The target is a bacterial acyltransferase: MKLRIIAMEIISKIIRSIRMKSHQLQGYANIDKSVILESRLVLDKVYPQGIHIGENSLIASGTTILCHEHVKRDPIDPRNPWVTDTYIGKNCFIGVGSMILPGVRIGDEVIVGAATVVTKDVPSNSIVVGNPGRILDRKISMNSHAVLSEFDQN

The starting minibinder is: MLKEFYKEMDEEYEEVFDLLEKLQEANKNGDDSPETDELMIQFVKAFAKLMASFERIELLESQ

Computed backbone of the complex, before any changes:
């Protein structure tokens, strides 16, 4: 058991590093190296450099982050998607299965609840939940990858 | 072609991560069964496959 645990810890660190390097090579140039990216993420492939994620943020499994849309169509050239930058600040926790829509600006120290669809900008030190996302009337403070205890008091 | 290699590597990463989660659960339960030993073998094999895919991509990107 001890040898198994040690091997698992070493391999885990290596695969996370490989994934971050792979994303950088694929053009995700604006995701800070300290960001934790979990599994089954859907990161925008049309405009990967449009994704900005600040230091020490955690993107939980199954999250979708978009930087393009086809809703507004140009009748002359509808093949061109509209691209825009999408921002997530420092020390954020983006909950499991969330969706961050194109052009959304999320500030620093934000919690996005599980399965939330963030449709509009979220100020720093906020909690957003639901579909469509609603900002709760509570201020929070977070540190690197920390779980917020104040979220549980509602 | 390079896009296909990235897709394959992403799938390999997900396999390694899924096995890691199963092994973490086995560790919490103190499970030293032969089934857990097999999971560990699968985990190391999946990791080797991911490493090979990443090395291939690094070589191609350096050209």
């Amino acid at each position: 058991m001890k040898l198994r645990i040690i091997a698992m810890e070493i391999i885990s660190k290596i695969i996370r590093s490989i994934r971050m390097k792979s994303h950088q090579l694929q053009g995700y140039a604006n995701i800070d190296k300290s960001v934790i990216l979990e599994s089954r993420l859907v990161l925008d492939k049309v405009y990967p450099q449009g994704i900005h994620i600040g230091e020490n943020s955690l993107i939980a499994s199954g999250t979708t982050i978009l930087c393009h849309e086809h809703v507004k169509r140009d009748p002359i050239d509808p093949r061109n998607p509209w691209v825009t930058d999408t921002y997530i600040g420092k020390n954020c926790f983006i909950g499991v299965g969330s969706m961050i829509l194109p052009g959304v600006r999320i500030g620093d120290e934000v919690i996005v609840g599980a399965a939330t669809v963030v449709t509009k900008d979220v100020p720093s030190n906020s909690i957003v939940v639901g579909n469509p996302g609603r900002i709760l009337d509570r201020k929070i403070s977070m540190n690197s990858h920390a779980v917020l205890s104040e979220f549980d008091q509602n | 072609m390079l896009k296909e290699f990235y897709k394959e590597m992403d799938e390999e990463y997900e396999e390694v991560f899924d096995l890691l989660e199963k092994l973490q659960e086995a560790n919490k339960n103190g499970d030293d069964s032969p089934e857990t030993d097999e999971l560990m073998i699968q985990f190391v094999k999946a990791f080797a496959k991911l490493m090979a895919s990443f090395e291939r991509i690094e070589l191609l990107e350096s050209q």

All structures and outcomes described here are computed predictions, untested by experiment.

## Trial 1: D18Q

Engineered into the template (the best design so far, initially the starting binder), D18Q is predicted to preserve binding. In helix 1, D18 forms a salt bridge with target R40, whereas glutamine finds no lasting partner. The bridge therefore seems dispensable, but with nothing gained, the template keeps D18.

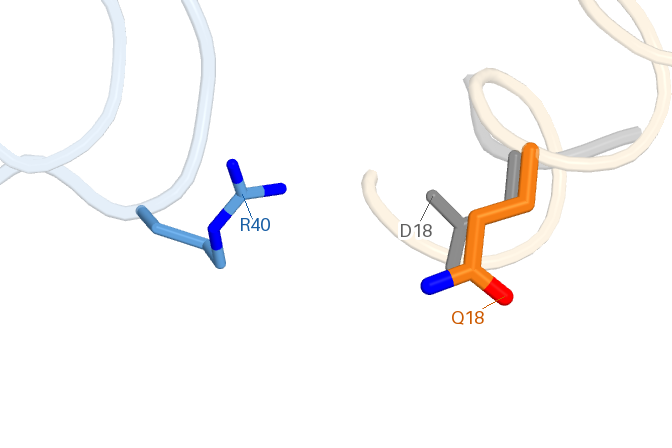
D18Q beside target R40, with the old side chain in gray, the new one in orange and the target in blue. Only one of the repeated predictions is pictured each time, with dashes for its possible hydrogen bonds; the description keeps to bonds found in a majority of the models.

## Trial 2: Y6D

As a variant of the template, Y6D is a far weaker predicted binder. Y6, early in helix 1, rests against target L25 and Q26, but the variant cannot be placed reliably on the target. A short, charged side chain probably cannot replace the ring's packing surface.

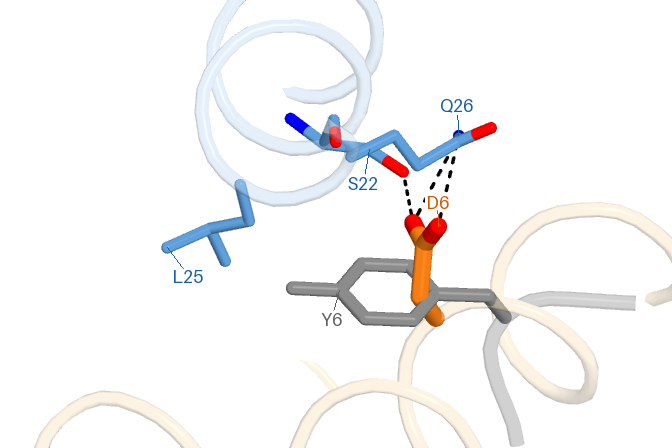
Y6D with target S22, L25 and Q26.

## Trial 3: N27D

Benchmarked against the template, N27D ranks far lower for predicted binding. N27, late in helix 1, hydrogen-bonds to target R4 and touches target I5 and M8; the variant has no dependable bound model. Although aspartate might pair with arginine, its charge may be costly beside two nonpolar residues.

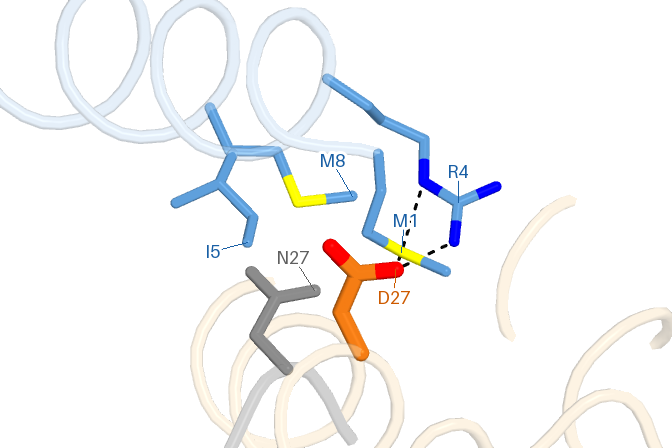
N27D with target M1, R4, I5 and M8.

## Trial 4: E14Q

Introduced into the template, E14Q greatly loosens modelled binding. Midway along helix 1, E14 forms a salt bridge with target R19, lies against target S39 and R40, and hydrogen-bonds to the latter's backbone. Glutamine has a similar shape yet leaves the binding mode uncertain, suggesting that negative charge matters here.

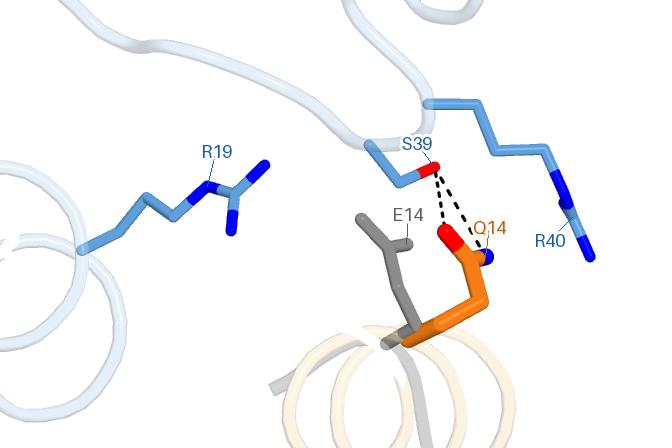
E14Q with target R19, S39 and R40.

## Trial 5: E61I

The E61I variant is predicted to be about as effective a binder as the template. Glutamate and isoleucine both touch target L25 from the end of helix 2, so a more hydrophobic partner apparently adds little. E61 stays.

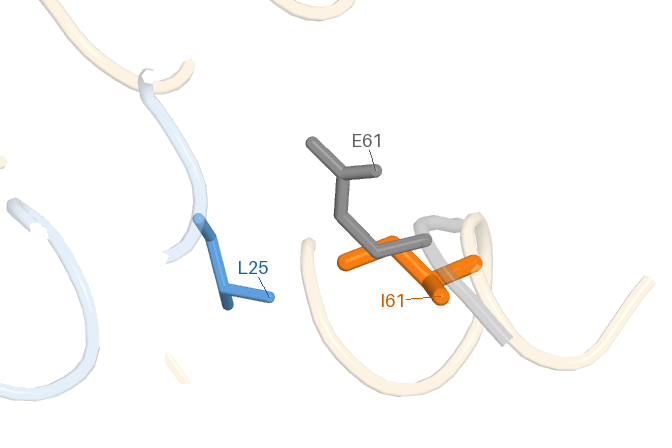
E61I beside target L25.

## Trial 6: N27L

Compared with the template, N27L ranks far lower for computed binding. Leucine could suit target I5 and M8, but cannot reproduce asparagine's hydrogen bond to target R4, and no reliable complex emerges. Together with N27D, this suggests a need for a neutral, polar side chain.

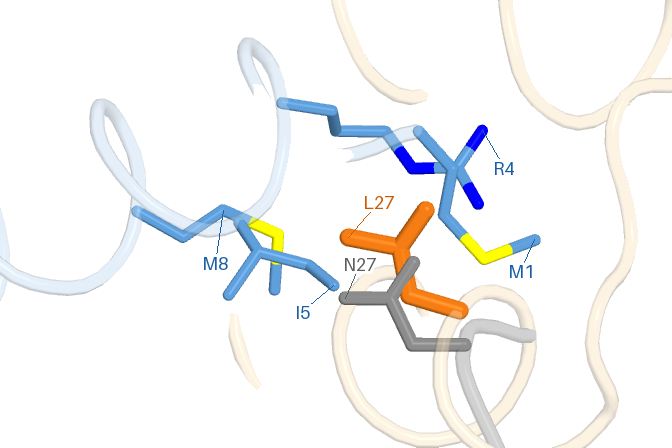
N27L, overlaid on the earlier design's pose, with target M1, R4, I5 and M8.

## Trial 7: Y13F

Built into the template, Y13F tightens predicted binding. This helix 1 ring keeps its contacts with target I15 and R19 and adds target I18. Nearby, binder E14 gains a salt bridge to target R40, and binder F17 reaches target I15 and R19. Losing the hydroxyl plausibly helps the ring settle against nonpolar surface. Y13F joins the template.

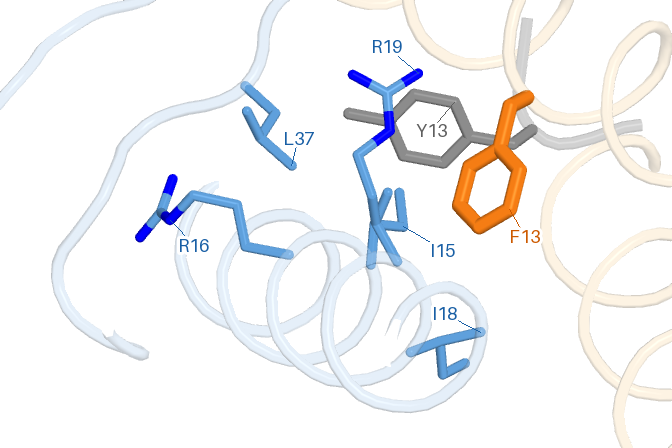
Y13F with target I15, R16, I18, R19 and L37.

## Trial 8: E14D and E21Q

With E14D and E21Q, the template becomes a much weaker predicted binder. The shorter D14 forms its salt bridge with target R19 instead of R40, while neither residue at binder position 21 makes a persistent contact. Farther away, binder T36 and M40 lose target R4. These shifts do not clearly explain so large a drop, and neither substitution can be blamed alone.

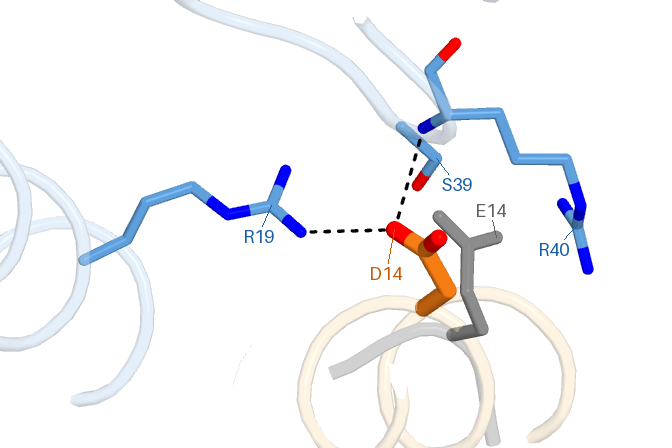
E14D with target R19, S39 and R40.

## Trial 9: Q24R and F43L

Set against the template, the variant with Q24R and F43L ranks higher for predicted binding. In helix 1, Q24 only grazes target M8, whereas R24 hydrogen-bonds to target S12, despite the like charge of target R16 nearby. In helix 2, F43 covers target M8, I11 and I15, while leucine keeps only I11. The new hydrogen bond may outweigh the reduced packing, but the effects cannot be separated. Both substitutions are carried forward.

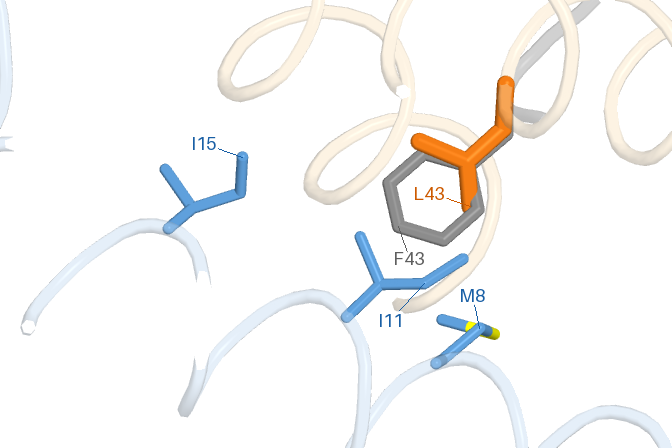
F43L with target M8, I11 and I15.

## Trial 10: L43Q

Engineered into the new template, L43Q sharply loosens predicted binding. Glutamine still touches target I11, but probably pays for holding a polar amide against that hydrophobic side chain. Binder T36 and F54 also lose contact with target R4 and S22, respectively.

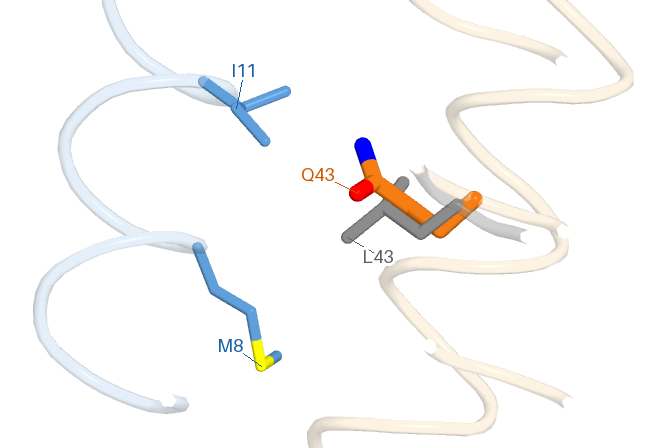
L43Q with target M8 and I11.

## Trial 11: L20H and M40I

The variant carrying L20H and M40I is a weaker predicted binder than the template. In helix 1, L20 touches target M8 and S12, but histidine retains only M8. In helix 2, M40 spans target R4 and M8, but isoleucine retains only R4. Histidine's polarity, isoleucine's shorter reach or both could be responsible.

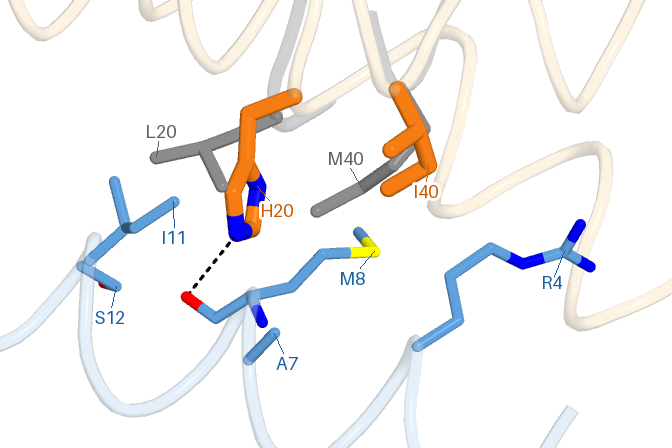
L20H and M40I with target R4, A7, M8, I11 and S12.

## Trial 12: M9F

Benchmarked against the template, M9F ranks higher for modelled binding. Methionine merely brushes target S22 from helix 1, whereas phenylalanine lies against target I18, R19 and S22. Neighboring contacts rearrange, with binder F13 trading target I18 for S39. The broad, rigid ring probably fills space that methionine leaves open. M9F enters the template.

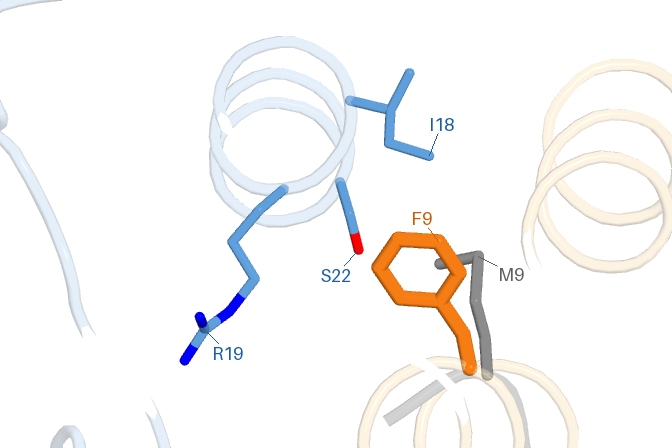
M9F with target I18, R19 and S22.

## Trial 13: F13Y and E14D

Introduced together into the template, F13Y and E14D roughly preserve predicted binding. Tyrosine keeps target I15 and R19 but loses S39. Where E14 now only rests against target R40, aspartate also hydrogen-bonds to its backbone and touches target S39. Gains and losses may cancel, and D14 is evidently tolerable in this setting, despite trial 8. The template is unchanged.

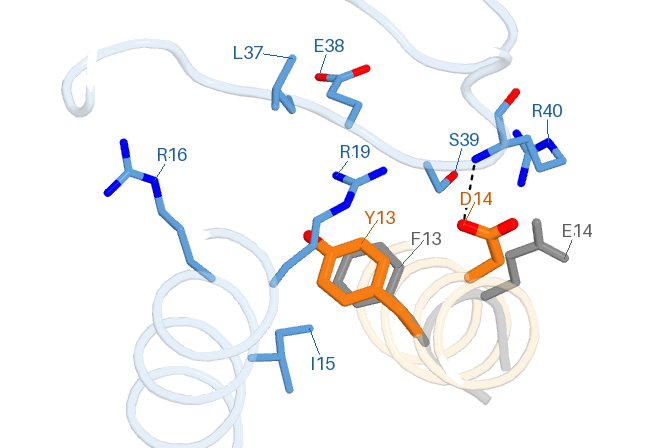
F13Y and E14D with target residues including I15, R19, S39 and R40.

## Trial 14: Y6N and F17R

With Y6N and F17R, the design is a far weaker predicted binder than the template. N6 keeps tyrosine's contact with target Q26 but loses target S22. In helix 1, F17 lies against target loop residues E38 and S39; arginine hydrogen-bonds to target S39 and the L37 backbone, but approaches target R19. Charge repulsion, the loss of aromatic packing or both may outweigh the new bonds.

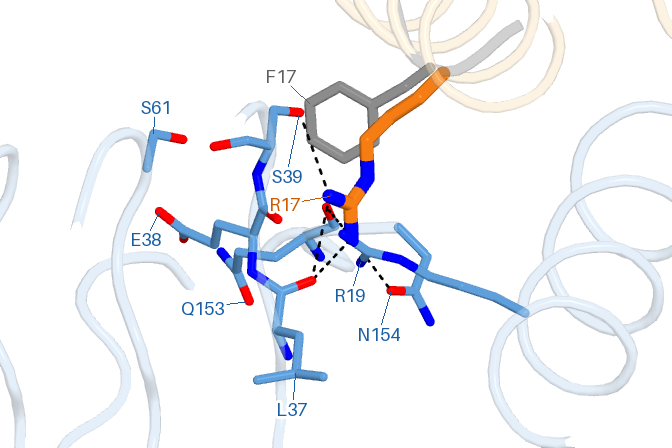
F17R with target residues including R19, L37, E38 and S39.

## Trial 15: Y6V and F54Y

Relative to the template, the variant with Y6V and F54Y ranks lower for predicted binding. Valine keeps target Q26, and Y54 in helix 2 keeps target I18 and K21, but both positions lose target S22. A preference for a large ring at position 6 would fit all three replacements there, although Y54's hydroxyl may also contribute.

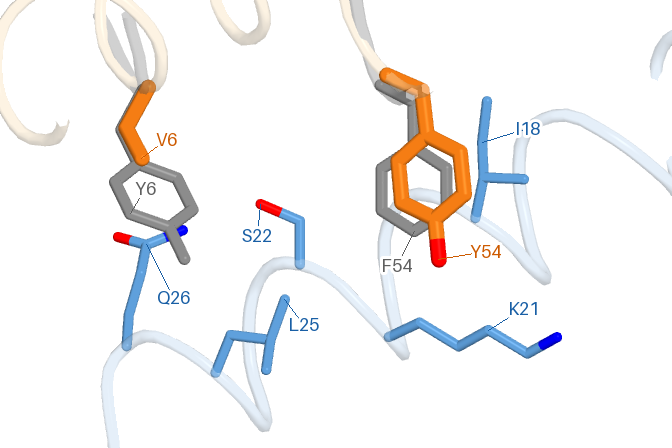
Y6V and F54Y with target I18, K21, S22, L25 and Q26.

## Trial 16: L43R

Placed in the template, L43R loosens computed binding. Arginine still meets target I11, but binder L23 and T36 lose target M8 and R4, respectively. As with glutamine, a polar group seems ill suited here, though arginine's longer hydrocarbon stem may soften the penalty.

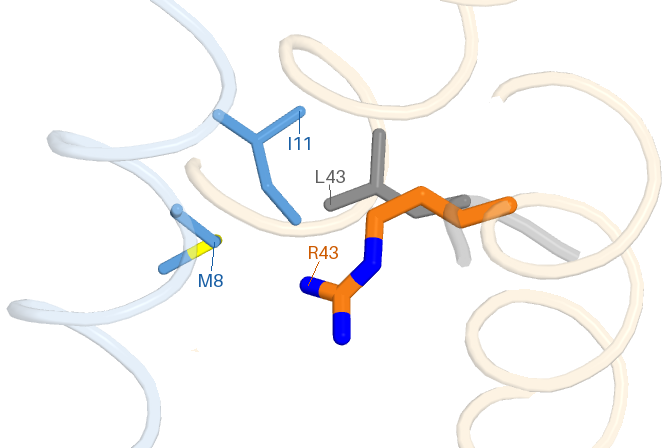
L43R with target M8 and I11.

## Trial 17: V16Q

As a variant of the template, V16Q is predicted to bind about equally well. Both side chains touch target I15 from helix 1, and binder M40 gains contact with target M8. This position apparently tolerates an amide, but the template keeps V16.

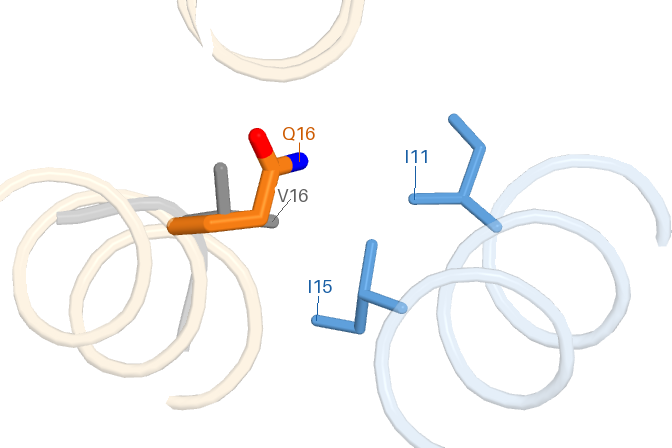
V16Q with target I11 and I15.

## What the predictions favor

The best design carries M9F, Y13F, Q24R and F43L. Its interface is modelled with confidence, and its predicted binding is far better than the starting design's.

Its sequence is: MLKEFYKEFDEEFEEVFDLLEKLREANKNGDDSPETDELMIQLVKAFAKLMASFERIELLESQ

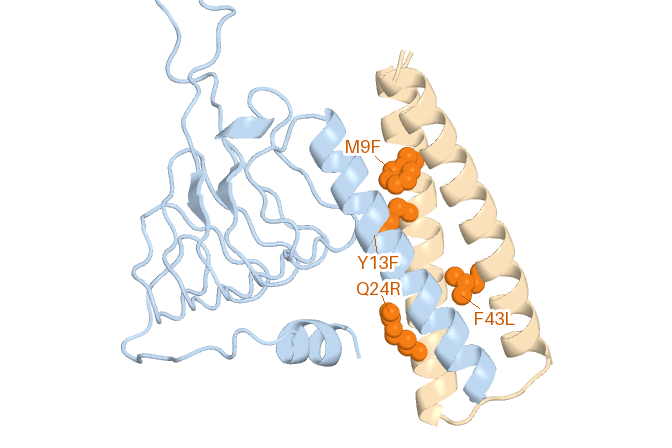
The final complex, with the target in pale blue, the binder in pale orange and the substituted side chains as orange spheres.

The predictions favor nonpolar side chains along the target's helical stripe of M8, I11, I14, I15 and I18. Phenylalanines at binder positions 9 and 13 cover the region from target I15 to S22, while binder L20, L43, F47 and F54 extend the packing. Binder R24, which hydrogen-bonds to target S12, is favored in combination with L43.

Around this core, the binder does best with an aromatic residue at position 6, an acidic one at 14 near target R19 and R40, and asparagine at 27 beside target R4. Binder positions 16, 18 and 61 tolerate the replacements tried. The models argue against shrinking Y6, neutralizing E14, making position 27 acidic or hydrophobic, and placing polar or charged groups at 43. Less certainly, because it is tested only in a pair, they also disfavor a positive charge at binder position 17, close to target R19.